# Substitutions in a minibinder against the major tail shaft protein

The target is the major tail shaft protein.

Target sequence: MRQKNAKRRHFVAPWTSDDKKPAEEDYLPLAKWIPTIEDDSDEDTDDYGDYAGDGANRTILNGRSEKWNFEGTYDPEDKAQKLIADMKRVTTDDGRKLWHKIIETNGTTVEGVAAAMEIKAGSGDATDYEEFSGHLDYVRTPEVTPSVLK

Starting binder sequence: SNYTKDQIRQLAWLAFYDRMMERLDSGDEELEAQGIKPSSPAFMAGMRKVMDPIYADQRRTHRATEAYLAQ

Structure prediction before any mutation:
């Protein structure tokens, strides 16, 4: 097996319910035309140092928002971009959900359900390269699976 | 040592992901060698053609892995 450059790999797949995890073949690469995908997670636990108002569950459930910002060039025929772009005008929470998978360079797999937010995707104006950007906000803690390879 | 079914699935998918990334990189190089600029519509169209065999490889990898595990 050959390692070239350390790169994180991102994939998205349609969501219909939490009970229907996508088959691996349903995952679409979110890679070319997207030079920037950045972890922009926040932890609100610092401000929860005291007994947060909902201390019944130790408030740890509301203290972290994991999200990934993406920015690139819009290609309306890219399957991964189209999946996200079709959500741009959707106002329901479930209509914004997708599965997101990250393959780290060491083979660790992160998989979870995210909501696509602040979507900017080009309209029908074909004369300029248009922005494709937004962020994927995990609706819950993703599943992390270590690689069988080192 | 023996691998579990889940480990065999992960090995197969890690190998597919490596092949995919190599093909994407080589596709970039092929298009640039033809003088096609990376920000151009022609480059986008060329890379969509690179993606078709990648999707086929993805389906083939899934089928082969599950057939092997079903025996």
């Amino acid at each position: 097996m050959r390692q070239k450059n350390a790169k994180r790999r991102h994939f998205v797949a349609p969501w219909t319910s939490d009970d229907k995890k996508p088959a691996e073949e349903d995952y679409l690469p979110l890679a070319k035309w997207i030079p920037t995908i950045e972890d922009d997670s926040d932890e609100d636990t610092d401000d929860y140092g005291d007994y947060a108002g909902d201390g019944a569950n130790r408030t740890i459930l509301n203290g972290r928002s994991e999200k990934w910002n993406f920015e690139g060039t819009y290609d309306p025929e890219d399957k991964a971009q189209k999946l996200i772009a079709d959500m741009k005008r959707v106002t329901t929470d479930d209509g914004r959900k997708l599965w997101h998978k990250i393959i780290e360079t060491n083979g660790t797999t992160v998989e979870g359900v995210a909501a696509a937010m602040e979507i900017k995707a080009g309209s029908g104006d074909a004369t300029d390269y248009e922005e494709f950007s937004g962020h994927l906000d995990y609706v819950r803690t993703p599943e992390v699976t270590p690689s069988v390879l080192k | 040592s023996n691998y579990t079914k889940d480990q065999i699935r992960q090995l197969a998918w890690l190998a597919f992901y490596d092949r995919m990334m190599e093909r994407l990189d080589s596709g970039d190089e092929e298009l640039e060698a033809q003088g096609i600029k990376p920000s151009s519509p022609a480059f986008m169209a060329g890379m969509r053609k690179v993606m078709d065999p990648i999707y086929a490889d993805q389906r083939r990898t899934h089928r082969a892995t599950e057939a092997y595990l079903a025996q």

All structures and outcomes here are computed predictions, not assay measurements.

## W13F

Binder Trp13, in helix 1, rests against target Glu24. Following W13F, the binder is predicted to bind much more strongly. Phe13 keeps that contact and adds target Phe11, Lys101 and Ile103, while binder Gln10 gains a hydrogen bond to target Thr109. The smaller, nonpolar ring probably fits the hydrophobic Phe11 and Ile103 surface better. This variant becomes the parent sequence, on which the next step builds.

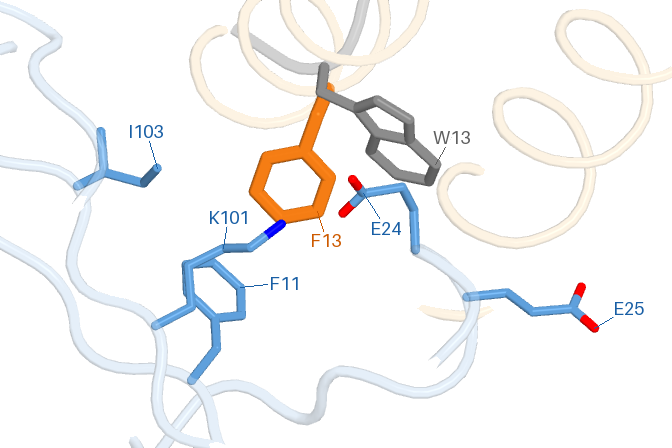
W13F, with the old side chain gray, the new one orange and target residues, including Phe11, Glu24, Lys101 and Ile103, blue. These views use one predicted model apiece and draw its polar contacts as dashes; only those that persist from model to model count as bonds in the text.

## F13Y

F13Y adds a hydroxyl to the ring lying against target Phe11, Glu24, Lys101 and Ile103. The substitution greatly hurts modelled binding. Tyr13 touches only Glu24, and binder Gln10 loses its bond to target Thr109. The polar hydroxyl may be hard to accommodate on this surface. Phe13 stays.

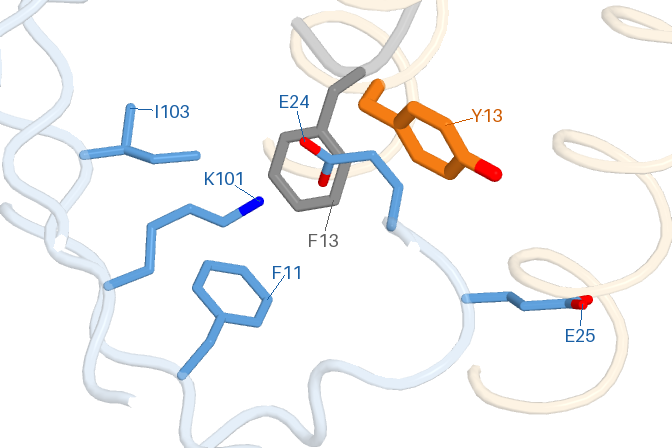
F13Y beside target Phe11, Glu24, Lys101 and Ile103.

## Y17S

Binder Tyr17, in helix 1, contacts target Arg9, Phe11 and Ile103 and hydrogen-bonds to the Lys7 backbone. The predicted binding call for Y17S is a gain. Ser17 hydrogen-bonds to target Arg9, which also forms a new salt bridge with binder Asp18. Removing the ring plausibly gives the arginine room to reach both partners. Y17S joins the parent sequence.

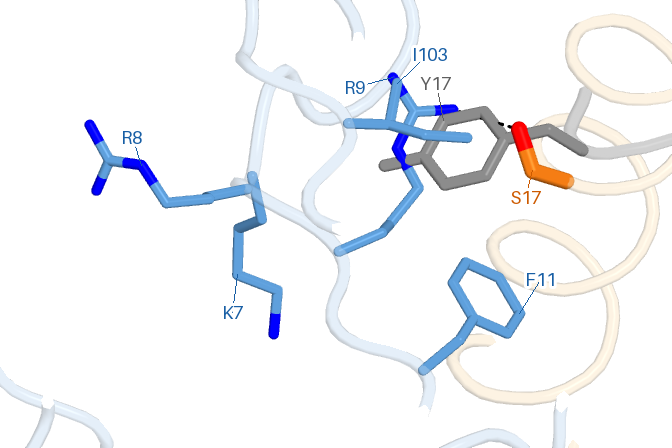
Y17S beside target Lys7, Arg9, Phe11 and Ile103.

## F13W

This step returns tryptophan to binder position 13, where phenylalanine meets target Phe11, Glu24, Lys101 and Ile103. Following F13W, the binder is expected to bind more weakly. Trp13 retains these neighbours and adds target Tyr27, so the cause may be a poorer fit of the bulky ring rather than lost contact. The parent sequence keeps Phe13.

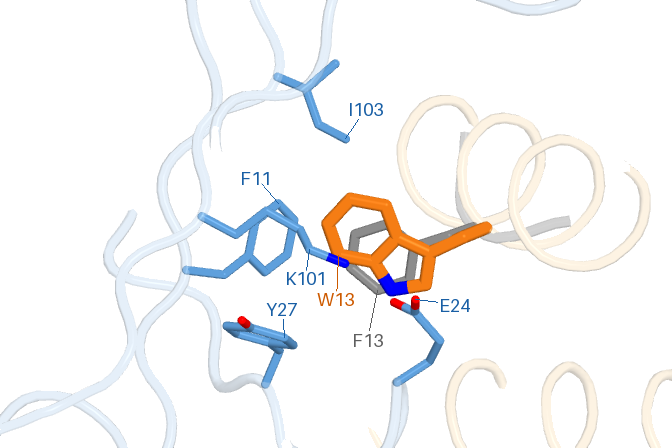
F13W with target Phe11, Glu24, Tyr27, Lys101 and Ile103.

## S39P

Binder Ser39, in the loop between the helices, grazes target Thr73 and Tyr129. S39P severely hurts predicted binding. The variant cannot be placed reliably on the target, so contacts offer no explanation, although proline may restrict the loop unfavorably in this sequence. The variant is set aside.

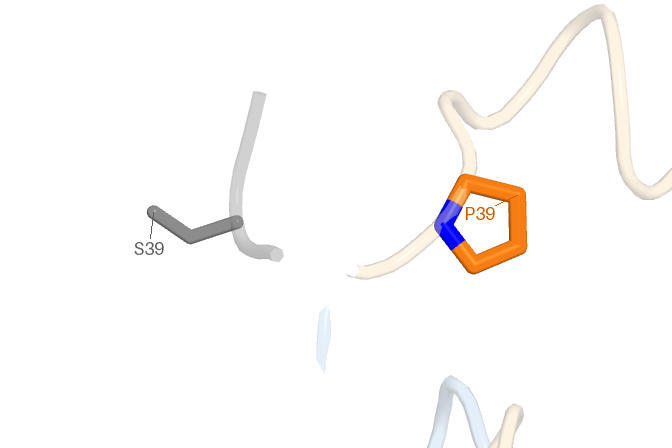
S39P superimposed on the parent's pose, with no target residue near enough to draw.

## L14V, M47Y and Q58Y

Binder Leu14, in helix 1, touches target Ile103. In helix 2, Met47 meets target Trp33, and Gln58 contacts target Glu25 and hydrogen-bonds to the Glu24 and Tyr27 backbones. The computed call for the three substitutions is a large loss.

Val14 and Tyr58 preserve those interactions, and Tyr47 reaches target Lys32 as well as Trp33, but binder Met51 loses target Pro29. The added rings may disturb how helix 2 sits, though no substitution is isolated. None is kept.

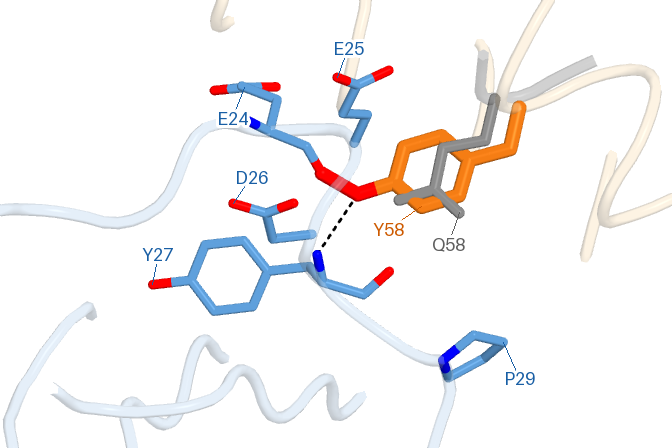
Q58Y with target Glu24, Glu25, Tyr27 and Pro29.

## P41N

Binder Pro41, early in helix 2, makes marginal contact with target Asp128. Following P41N, the binder is predicted to bind about as strongly as before. Asn41 has no stable partner on the target, suggesting that the contact contributes little. Pro41 stays.

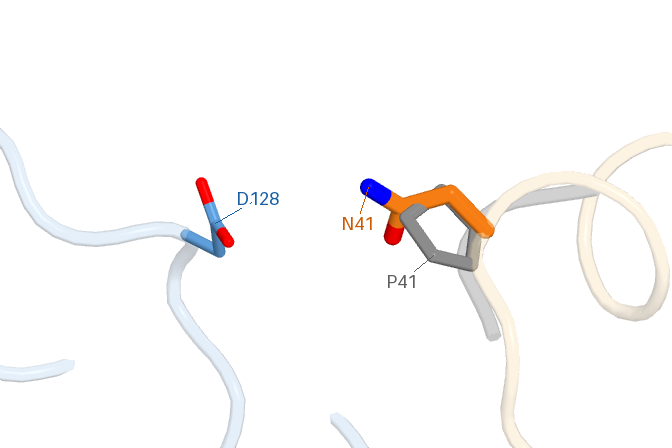
P41N near target Asp128.

## E22A, S39P and F43W

Binder Glu22 (helix 1) and Phe43 (helix 2) have no consistent target contact, while Ser39 brushes target Thr73 and Tyr129. Together, the substitutions help modelled binding.

Pro39 settles against Thr73 and Tyr129 and makes a backbone hydrogen bond to the latter, and Trp43 reaches target Lys32 and Trp33. Ala22 stays off the interface, and binder Asp28 loses its salt bridge to target Lys32. Because S39P alone does poorly, its effect evidently depends on the accompanying changes; the larger Trp43 may help anchor the nearby loop. All three enter the parent sequence.

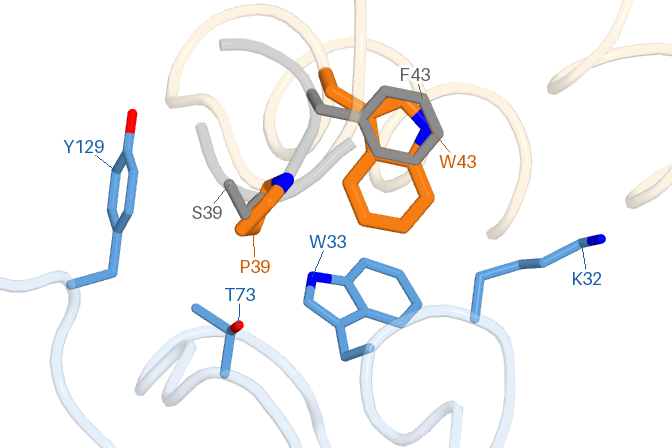
S39P and F43W with target Lys32, Trp33, Thr73 and Tyr129.

## Q7M, F13Q and E32W

Along binder helix 1, Gln7 touches target Val148, Phe13 covers the patch around target Phe11 and Ile103, and Glu32 forms a salt bridge with target Arg2. The predicted call for this combination is a large loss. No dependable bound arrangement emerges. A polar amide on the hydrophobic patch and removal of the salt bridge are plausible causes, but the effects cannot be separated. The parent sequence stands.

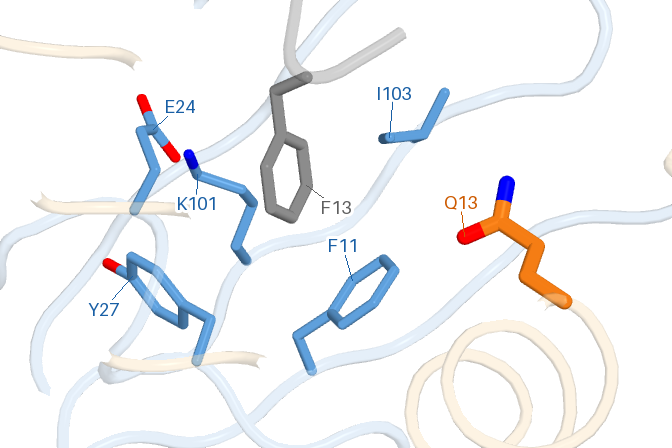
F13Q overlaid on the parent's pose, with target Phe11, Glu24, Tyr27, Lys101 and Ile103.

## F13L, L24E and R48K

Binder Phe13 covers that same patch, Leu24 in helix 1 lies against target Lys32, and Arg48 in helix 2 forms salt bridges with target Asp75 and Glu77. Following these substitutions, the binder is expected to bind much more weakly. Its placement is uncertain, and no single substitution can be blamed. One possibility is that lysine spans two carboxylates less well than arginine's broad guanidinium group. None is carried forward.

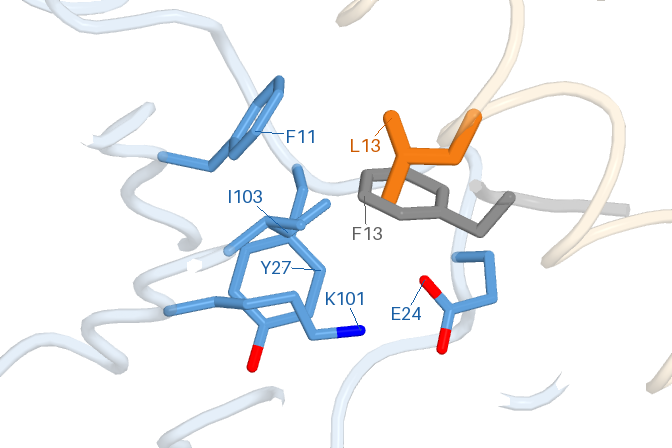
F13L with target Phe11, Glu24, Tyr27, Lys101 and Ile103.

## Q10L

Binder Gln10, in helix 1, hydrogen-bonds to target Thr109 and to the backbones of Pro146 and Val148. Q10L sharply hurts computed binding. The model finds no reliable complex. Leucine's side chain cannot form these bonds, which probably secure helix 1 to the target's C-terminal segment. Gln10 stays.

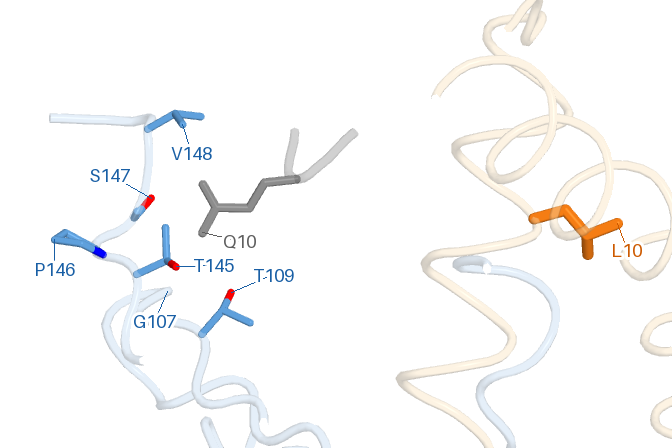
Q10L superimposed on the parent's pose, near target Thr109, Pro146, Ser147 and Val148.

## R63K

Binder Arg63, late in helix 2, has no persistent target contact. The predicted binding call for R63K is essentially no change. Lys63 also lacks a partner, consistent with a charge-preserving exchange at the periphery. The parent sequence keeps Arg63.

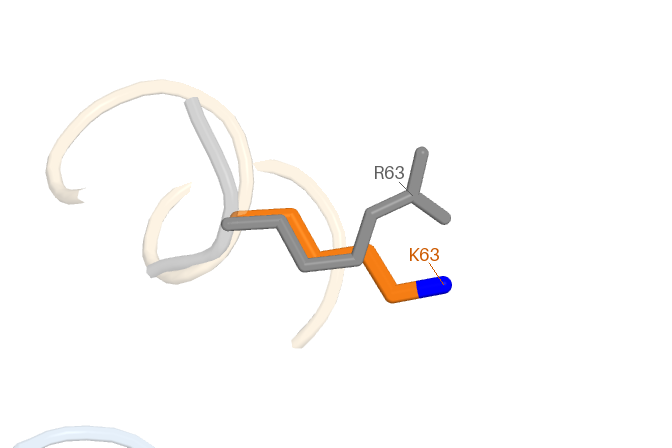
R63K, with no target residue close enough to show.

## L11Y, W43Q and R48K

Binder Leu11, in helix 1, contacts target Val148 and Leu149, Trp43 rests on target Lys32 and Trp33, and Arg48 pairs with target Asp75 and Glu77. Following the three substitutions, predicted binding is far weaker. No trustworthy arrangement remains, perhaps because separate contact sites are disturbed at once. R48K appears in two unfavorable combinations, but neither isolates it. The parent sequence is unchanged.

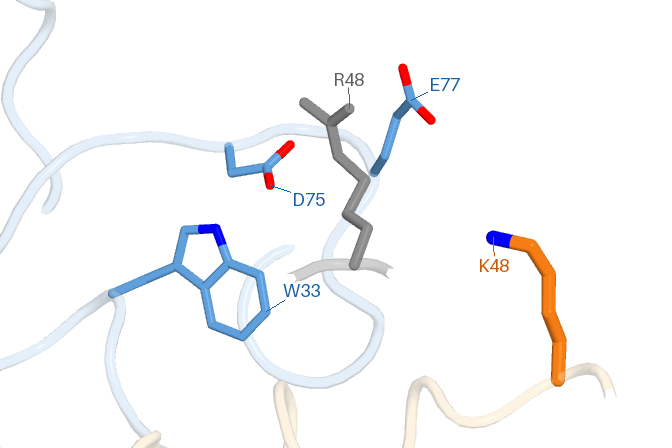
R48K overlaid on the parent's pose, with target Trp33, Asp75 and Glu77.

## F13V

F13V removes the binder ring that contacts target Phe11, Glu24, Tyr27, Lys101 and Ile103. The substitution neither clearly helps nor hurts modelled binding. Val13 touches only Glu24, and binder Gln10 loses its bond to target Thr109. However, binder Gln10, Leu14 and Met20 gain contacts with target Ser147, Leu149 and Arg9, respectively, which may compensate. An aromatic ring thus appears dispensable here, although Phe13 is retained.

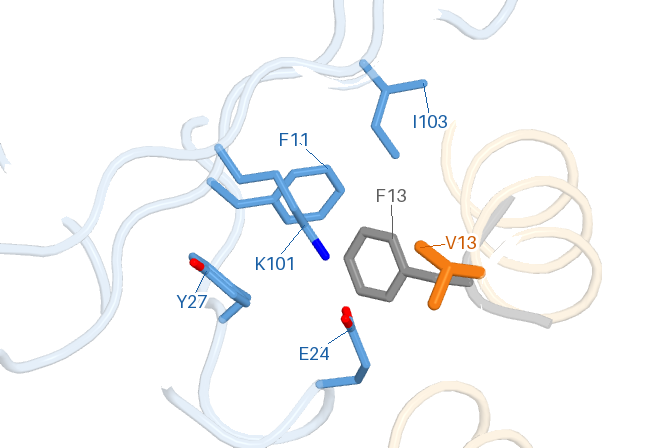
F13V with target Phe11, Glu24, Tyr27, Lys101 and Ile103.

## R59I

Binder Arg59, in helix 2, sits near the similarly charged target Lys79. The computed binding call for R59I is a loss. Ile59 only skims target Glu25, and binder Phe16 gains contact with target Phe11. Relieving charge repulsion would ordinarily help, so the contacts do not explain this result. Arg59 stays.

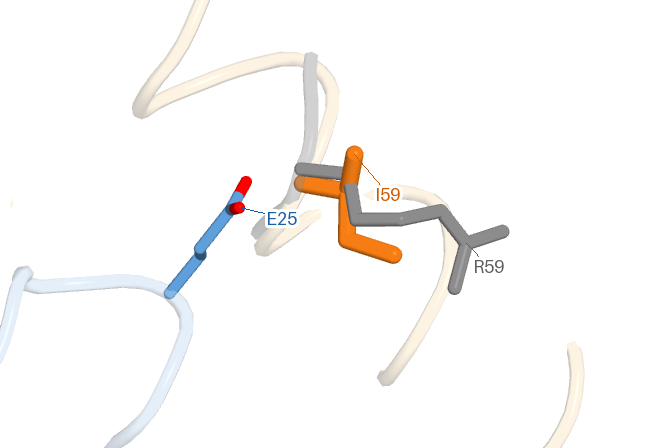
R59I near target Glu25.

## E29L

Binder Glu29, in helix 1, lightly contacts target Arg2. Following E29L, the binder is predicted to bind much more weakly. Its position on the target becomes uncertain. Attraction to the arginine may matter, but so slight a contact does not account for the size of the effect. Glu29 is retained.

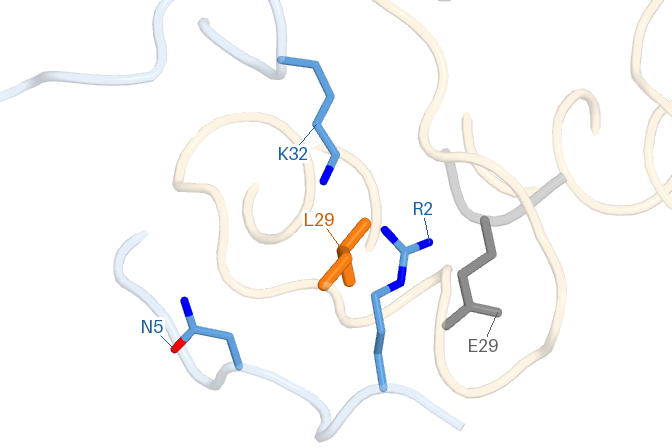
E29L superimposed on the parent's pose, with target Arg2, Asn5 and Lys32.

## M21E

Binder Met21, in helix 1, lies against target Arg9. M21E neither helps nor hurts predicted binding appreciably. Glu21 keeps the contact without forming a salt bridge, suggesting that either flexible side chain can supply the packing. The parent sequence keeps Met21.

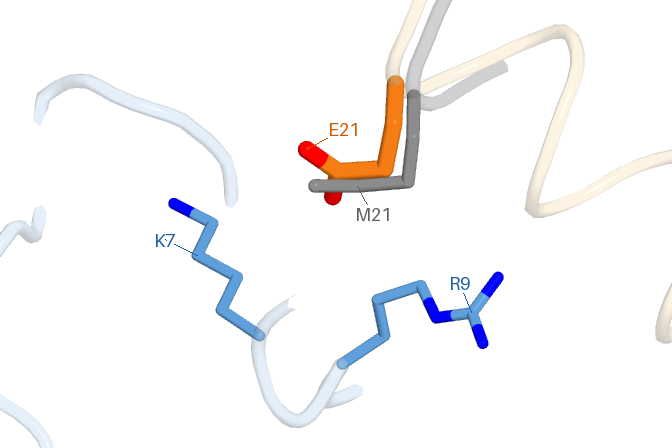
M21E beside target Lys7 and Arg9.

## D28I

Binder Asp28, in helix 1, forms a salt bridge with target Arg2. The modelled binding call for D28I is little or no change. Ile28 has no lasting target contact, and binder Leu24, Asp25 and Trp43 all disengage from target Lys32. New packing of binder Phe16 on target Phe11 and binder Met20 on target Arg9 may offset these losses. Asp28 stays.

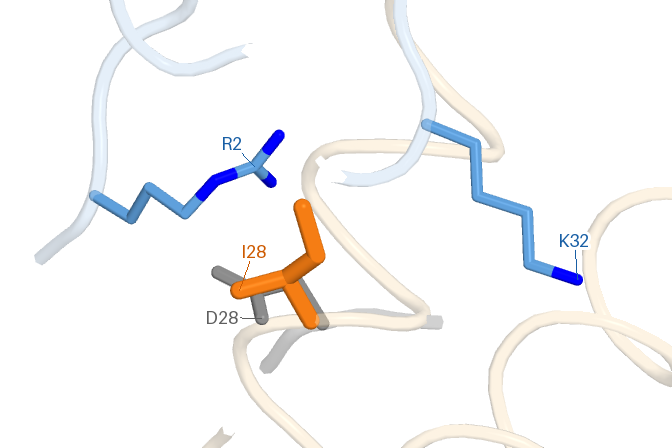
D28I with target Arg2 and Lys32.

## Final design: W13F, Y17S, E22A, S39P and F43W

The best design in the series carries these five substitutions. It has a confidently modelled interface and is predicted to bind far better than the starting sequence.

Final binder sequence: SNYTKDQIRQLAFLAFSDRMMARLDSGDEELEAQGIKPPSPAWMAGMRKVMDPIYADQRRTHRATEAYLAQ

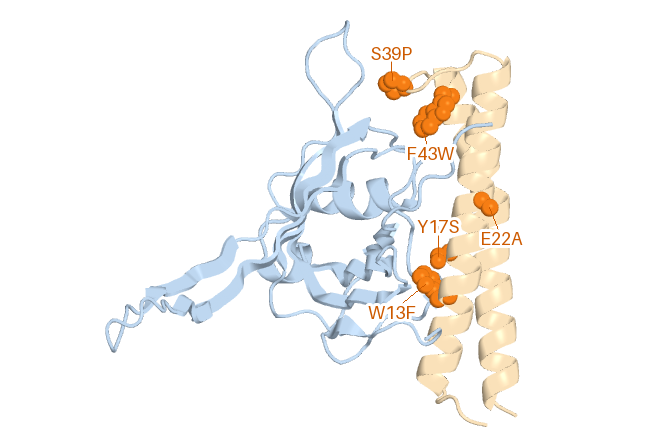
The final complex, with the target pale blue, the binder pale orange and side chains that differ from the start as orange spheres.

## What the predictions favor

On binder helix 1, the predictions favor a hydrogen-bonding glutamine at position 10, facing target Thr109 and the Pro146 and Val148 backbones. Position 13 appears to suit a nonpolar side chain of limited size: phenylalanine and valine perform similarly, while tyrosine and tryptophan do worse. At position 17, a small polar serine is preferred to tyrosine, engaging target Arg9 together with binder Asp18.

In the binder's loop and helix 2, Pro39 and Trp43 are favored as a set with Ala22, packing against target Thr73, Tyr129, Lys32 and Trp33. The best model also places binder Met44, Met47 and Met51 around target Trp33, Arg48 against target Asp75 and Glu77, and Gln58 against the target backbone, although none of these is tested alone.

Binder positions 21, 28, 41 and 63 tolerate the substitutions tried. The predictions disfavor leucine at position 10, proline at 39 on its own, and the hydrophobic replacements tried for Glu29 and Arg59, two charged residues that matter more than their modelled contacts suggest.